The target is an AsnC-family transcriptional regulator from Aurantimonadaceae, or possibly one domain of it. Its binding site combines a strand rich in aromatic residues with a neighboring helix that offers both nonpolar and polar side chains.

Target sequence: MPPGRIKLDDRDIKILTILQSEGRIPKATLAERVNLSPTPCWERLNRLEEAGIIEGYGAMIAESTYGPLTVLFVMMEIESHRTEDFAAFEAAIRDVPEIVECFSVSGGFDYLCKFVTRDLASYQAIIDKLLSNGAGVKRYFSYPVMTSIKKAPIPIQMIADTAR

The starting design is a 72-residue minibinder: EKAVVLSFLVEGNKVTAFVMDKKGNIYELSFKKSDLIKLSDKYIYYIDVDGYKVIVLMSEKGNVFNIEVIKQ

In silico complex, binder last:
Amino acid sequence: MPPGRIKLDDRDIKILTILQSEGRIPKATLAERVNLSPTPCWERLNRLEEAGIIEGYGAMIAESTYGPLTVLFVMMEIESHRTEDFAAFEAAIRDVPEIVECFSVSGGFDYLCKFVTRDLASYQAIIDKLLSNGAGVKRYFSYPVMTSIKKAPIPIQMIADTAR
Amino acid sequence: EKAVVLSFLVEGNKVTAFVMDKKGNIYELSFKKSDLIKLSDKYIYYIDVDGYKVIVLMSEKGNVFNIEVIKQ
């Protein structure tokens, strides 16, 4: 069950849905789209931001900007499973900008990471640095990405509908 | 002719490549890092496995970061 910090109504959800794809939408246009006058819309938006429900705004950059990138998903199992070993490995992960996602997972590996680098030479340097840190990596399973098929934001409207 | 390397698993000295040929058949090629033969560059190695030439890019620290498979 999610913690209940604030209750989101249908207009809050619509605001979030719009902002997930139109983060630069003018405030007046957003208000019109959700059937509010500007002041109530601005107050809702501010509340969502202050509550941390909107964590921030950013541009989505085309992956083709510098030509084909090197993208891999790598599952890793660390050699030692003490609390400090997990913490040290996770700290090392946070220090690598080219690791754009990392998840603690179950089922035989400890972590699933997505690497995005300019080329194989860049990847080699990063994986060498990462695998040399901490307790060591017992094994890793590398999946080079051939084609990106889909990337989508969290489907907030669908999730809200299910929670009812 | 190149086969497609779908993924590879490194477990210490053991490396397993999961490979698909032009007909879509998927198979495993397993080898040891210690059996790799160095080509003329500092991180390029090879080994012959089941009639395939396996090209392994492995760093000076022994970390495999890429595999290519070529039918001889």

All structures and binding effects described here are computed, not measured in a laboratory. The binder's first strand pairs with the target through backbone hydrogen bonds to Tyr140 and Ser142, while binder residues 59 to 66 lie along the target helix from Leu120 to Ser132. Each mutant is made from the best design so far, and edited residues always belong to the binder.

Does Leu9→Ile + Glu11→Ala affect binding? Leu9 rests on target Phe141, and Glu11 forms a salt bridge with target Arg139. It seems to: predicted binding weakens sharply. No reliable bound structure emerges, perhaps because a charge pair is lost just as the neighboring side chain changes shape.

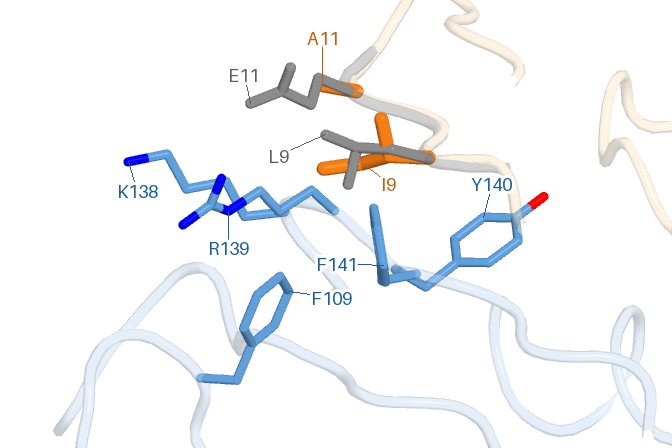
Leu9→Ile + Glu11→Ala near target Arg139 and Phe141, with old side chains gray, new ones orange and target residues blue. Dashes in these pictures mark polar contacts in a single prediction; the text follows the consensus of the predictions, so the two can differ.

Is the binder worse after Asn63→Lys + Phe65→His? Asn63 hydrogen-bonds to target Asp128 and touches Leu131, while Phe65 lies against target Tyr123 and Gln124. Yes, it is predicted to bind far worse, and its placement is uncertain. A charge and a smaller, more polar ring may suit the helix's nonpolar patches poorly.

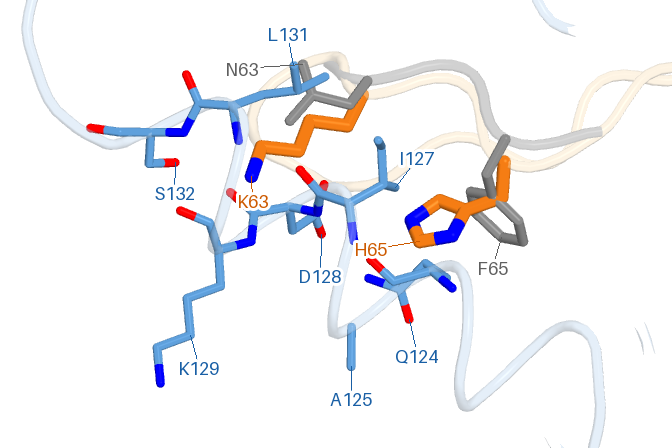
Asn63→Lys + Phe65→His laid onto the earlier pose, near target Gln124, Asp128 and Leu131.

Would Leu6→Val + Val64→Leu disrupt binding? Leu6 grazes target Tyr143 and Pro144, and the Val64 backbone hydrogen-bonds to target Tyr140. Yes, modelled binding weakens. Both new residues keep those contacts, so the contacts do not explain the loss.

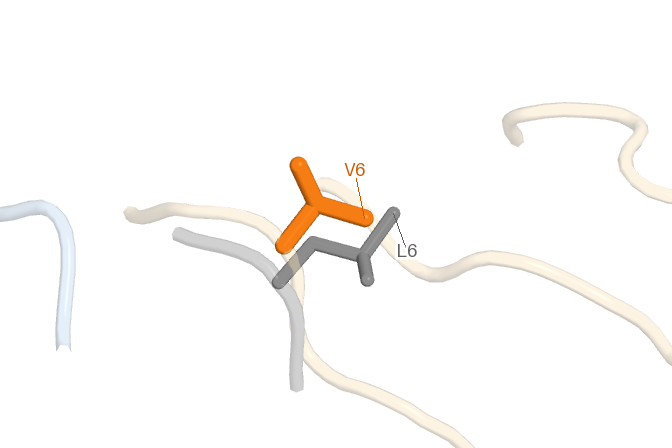
Leu6→Val, with no target residue close enough to be drawn.

Assume Leu9→Phe + Val64→Met + Asn66→Val is introduced, at positions that meet target Phe141, Tyr140 and Leu120, respectively. Is binding predicted to drop? Yes, steeply, with no convincing complex. Extra bulk may crowd the interface, but the three edits cannot be separated.

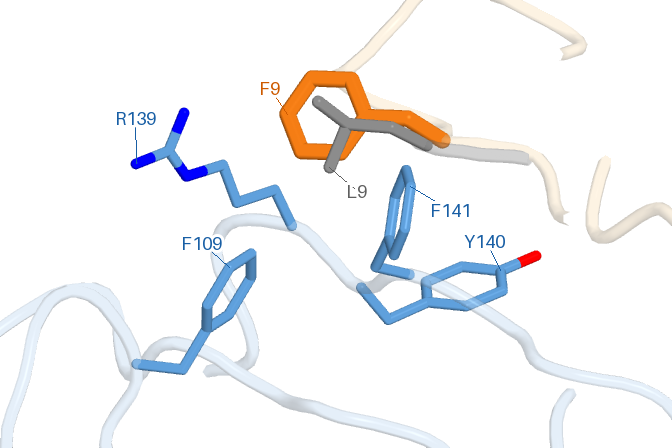
Leu9→Phe beside target Phe109 and Phe141.

Does Val4→Ile + Phe65→Ala + Asn66→Ile change binding? Val4 touches target Met146, while Phe65 and Asn66 cover target Leu120, Tyr123 and Gln124. It appears to: computed binding is much weaker, and the binder finds no clear position. Removing the ring at position 65 plausibly leaves a gap against the helix.

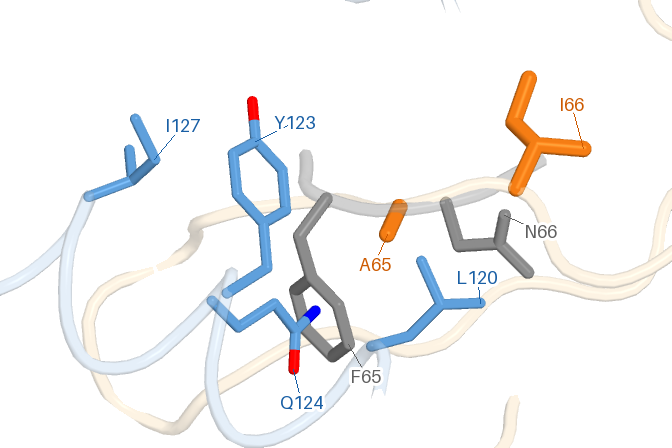
Phe65→Ala + Asn66→Ile facing target Leu120, Tyr123 and Gln124.

Does the design bind worse after Leu9→Pro + Glu11→Asn, which replaces the partners of target Phe141 and Arg139? Yes, the prediction is far worse, with no dependable arrangement. Proline lacks a backbone NH and tends to distort strands, and neutral asparagine cannot form the salt bridge, so either could contribute.

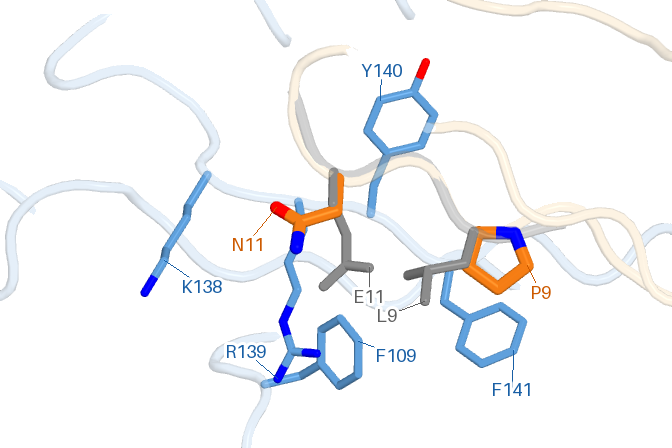
Leu9→Pro + Glu11→Asn laid onto the earlier pose, beside target Arg139 and Phe141.

Would Glu11→Tyr + Ser59→Tyr disturb binding? Glu11 pairs with target Arg139, and Ser59 touches target Gln124 and hydrogen-bonds to Asp128. Yes, predicted binding is badly disrupted, leaving the new contacts unknown. Likely costs are the lost charge and a large ring where a small hydroxyl fits.

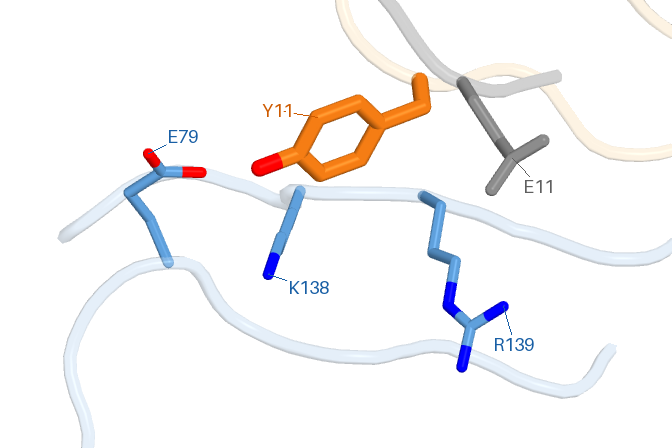
Glu11→Tyr laid onto the earlier pose, near target Glu79, Lys138 and Arg139.

Suppose Gly12→Glu + Phe65→Leu is made, where Gly12 brushes target Lys138 and Phe65 covers target Tyr123 and Gln124. Is binding expected to fall? Yes, it is predicted to drop. Glu12 sits near the like-charged target Glu79, and Leu65 touches target Gln124 and Asp128 but not Tyr123. Binder Asn63 gains hydrogen bonds to target Ser132 and the Asp128 backbone, but binder Ser59, Lys61 and Asn66 lose their packing against the helix. Repulsion and a looser fit may both matter.

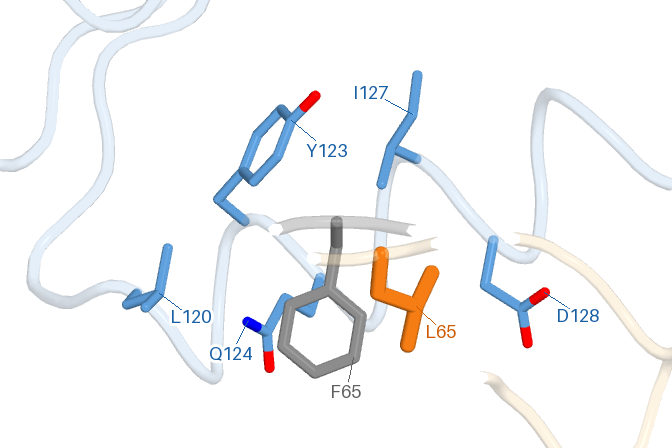
Phe65→Leu among target Tyr123, Gln124 and Asp128.

Does Leu9→Phe + Phe65→Leu, which changes the side chains on target Phe141 and on Tyr123 and Gln124, affect binding? It seems to: modelled binding weakens greatly, and no trustworthy complex forms. Since the previous mutant still docks with Leu65, suspicion falls on Phe9 as an added burden, though it is never tested alone.

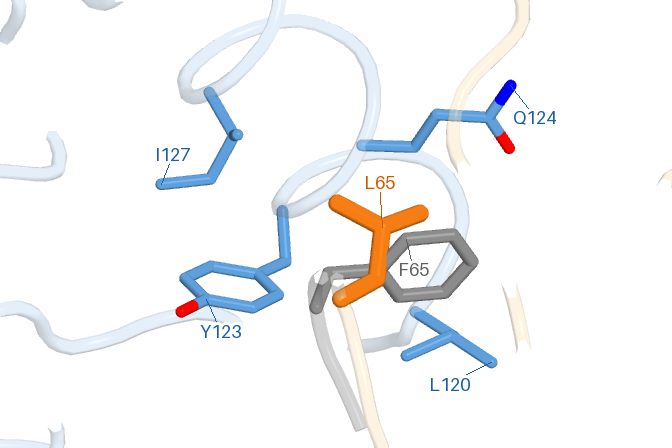
Phe65→Leu beside target Leu120, Tyr123 and Gln124.

Is the binder worse after Phe8→Trp + Asn66→His? Phe8 touches target Ser142 and pairs with its backbone, and Asn66 meets target Leu120. No, it is predicted to bind better, and this becomes the best design so far. Trp8 keeps the pairing, adds a hydrogen bond to Ser142 and reaches target Leu72 and Pro144, while His66 stays on Leu120. Tryptophan's broader ring and NH donor offer a likely explanation, although His66 may share the credit.

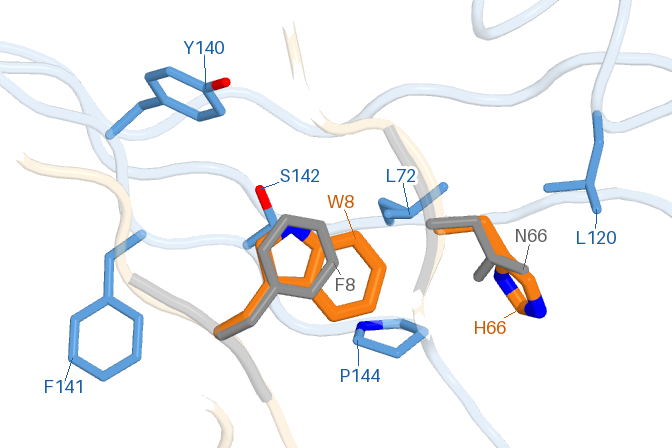
Phe8→Trp + Asn66→His with target Leu72, Leu120, Ser142 and Pro144.

Would Leu57→His + Val64→Pro + Phe65→Gly disrupt binding? Leu57 just reaches target Leu120, the Val64 backbone bonds to target Tyr140, and Phe65 lies on the helix. Yes, computed binding suffers severely, with no settled placement. Glycine removes the ring and loosens the backbone, which may undermine this side of the interface.

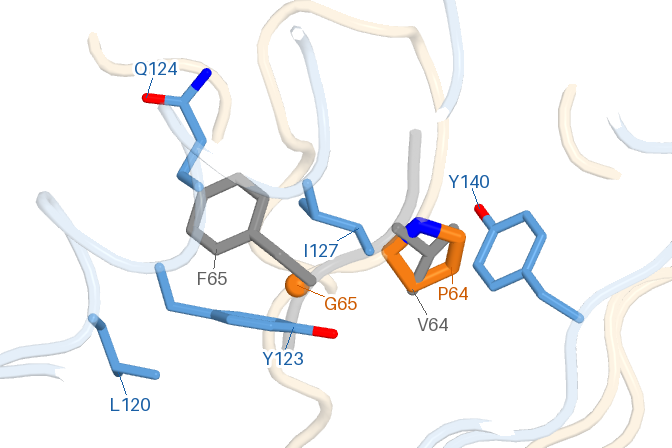
Val64→Pro + Phe65→Gly laid onto the earlier pose, near target Tyr123, Gln124 and Tyr140.

Assume Val64→Pro + Phe65→Tyr is introduced, at the contacts with target Tyr140 and with Tyr123 and Gln124. Is binding predicted to drop? No, it is predicted to rise, and both edits are carried forward. Pro64 keeps the backbone bond, Tyr65 adds target Leu120 to the old ring's contacts, and binder Lys61 gains a hydrogen bond to target Ser132. Proline may steady the loop while tyrosine covers more helix. This suggests that proline alone does not explain the previous mutant's loss.

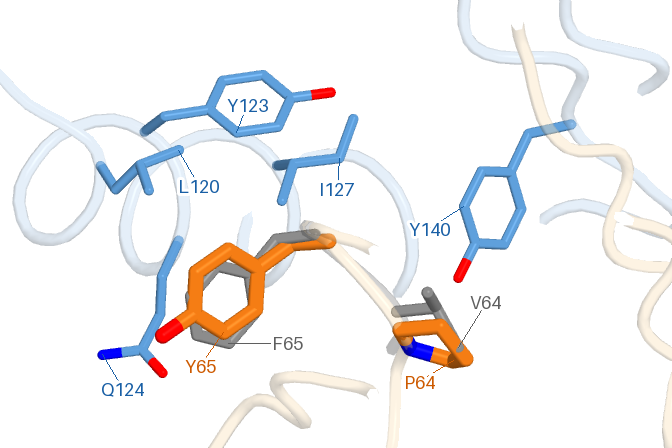
Val64→Pro + Phe65→Tyr against target Leu120, Tyr123, Gln124 and Tyr140.

Does Trp8→Ile + Ser59→Arg + His66→Phe alter binding? Trp8 spans target Leu72, Ser142 and Pro144, Ser59 bonds to target Asp128, and His66 touches target Leu120. It seems to: predicted binding is far weaker, and the contacts cannot be read with confidence. Isoleucine lacks tryptophan's reach, and arginine may be too large despite a charge that complements Asp128.

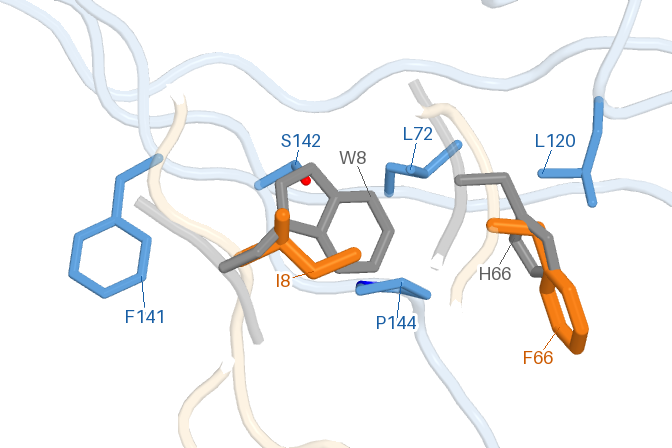
Trp8→Ile + His66→Phe near target Leu72, Leu120, Ser142 and Pro144.

Is Ser59→Gln + Lys61→Tyr worse than the best design so far? Both old residues contact target Asp128, with Ser59 also touching Gln124 and Lys61 bonding to Ser132. Yes, it is modelled as much worse, without a clear binding mode. Bulkier groups may upset this close network of hydrogen bonds.

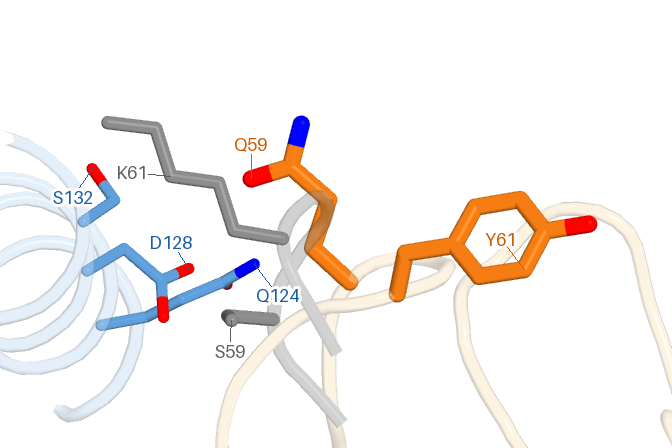
Ser59→Gln + Lys61→Tyr facing target Gln124, Asp128 and Ser132.

Would Leu9→Tyr + Leu57→Gln + Asn63→Val disrupt binding? Leu9 now nestles among target Phe109, Arg139 and Phe141, Leu57 skims target Leu120, and Asn63 meets target Asp128 and Leu131. Yes, a large loss is predicted, with no reliable docking. Every replacement of Leu9 accompanies such a loss, hinting at a shape-specific fit, though other edits are always present.

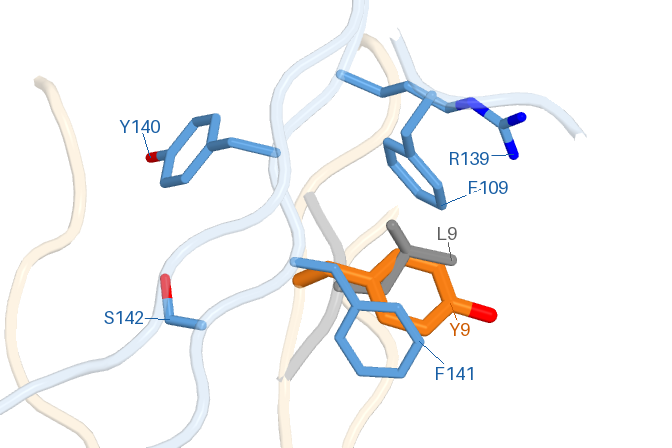
Leu9→Tyr laid onto the earlier pose, among target Phe109, Arg139 and Phe141.

Suppose Tyr43→Gly + Lys61→Asn + Asn63→Phe is made. Tyr43 has no lasting target contact, Lys61 meets target Asp128 and Ser132, and Asn63 meets target Asp128 and Leu131. Is binding expected to fall? No, it is predicted to rise, and all three edits are kept. Asn61 hydrogen-bonds to Ser132 and, through both backbone and side chain, to Asp128. Phe63 spreads over target Asp128, Leu131, Ser132 and Tyr140, and binder Ser59 now also presses against Asp128. Asn61 seems to take over the polar role of position 63, freeing it for packing, but no edit is isolated and the contacts say nothing about Gly43.

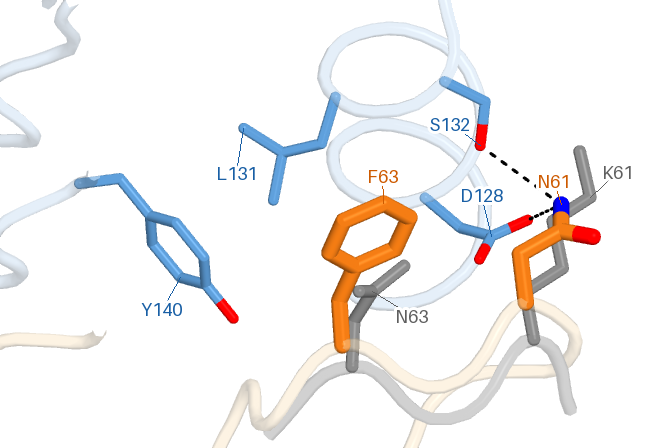
Lys61→Asn + Asn63→Phe with target Asp128, Leu131, Ser132 and Tyr140.

This mutant is the overall best, with a confidently modelled interface and far better predicted binding than the start. It carries Phe8→Trp + Tyr43→Gly + Lys61→Asn + Asn63→Phe + Val64→Pro + Phe65→Tyr + Asn66→His.

Final sequence: EKAVVLSWLVEGNKVTAFVMDKKGNIYELSFKKSDLIKLSDKGIYYIDVDGYKVIVLMSENGFPYHIEVIKQ

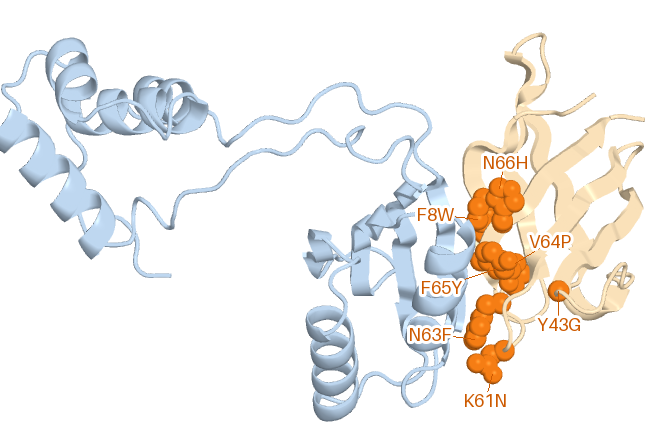
The whole final complex, with the target pale blue, the binder pale orange and side chains that differ from the start as orange spheres.

The predictions favor a binder that holds both the target's strand and its helix. Along the strand, that means backbone pairing through binder positions 8 and 10, a broad hydrogen-bonding ring at 8, leucine at 9 against target Phe109 and Phe141, and an acidic residue at 11 facing target Arg139. Along the helix, they favor small polar residues at 59 and 61 around target Asp128 and large aromatic rings at 63 and 65, accompanied by proline at 64 and histidine at 66. Because the edits come in groups, the cautions are inferences: avoid reshaping position 9, removing the charge at 11, placing an acid at 12 near target Glu79, enlarging 59 or shrinking the ring at 65.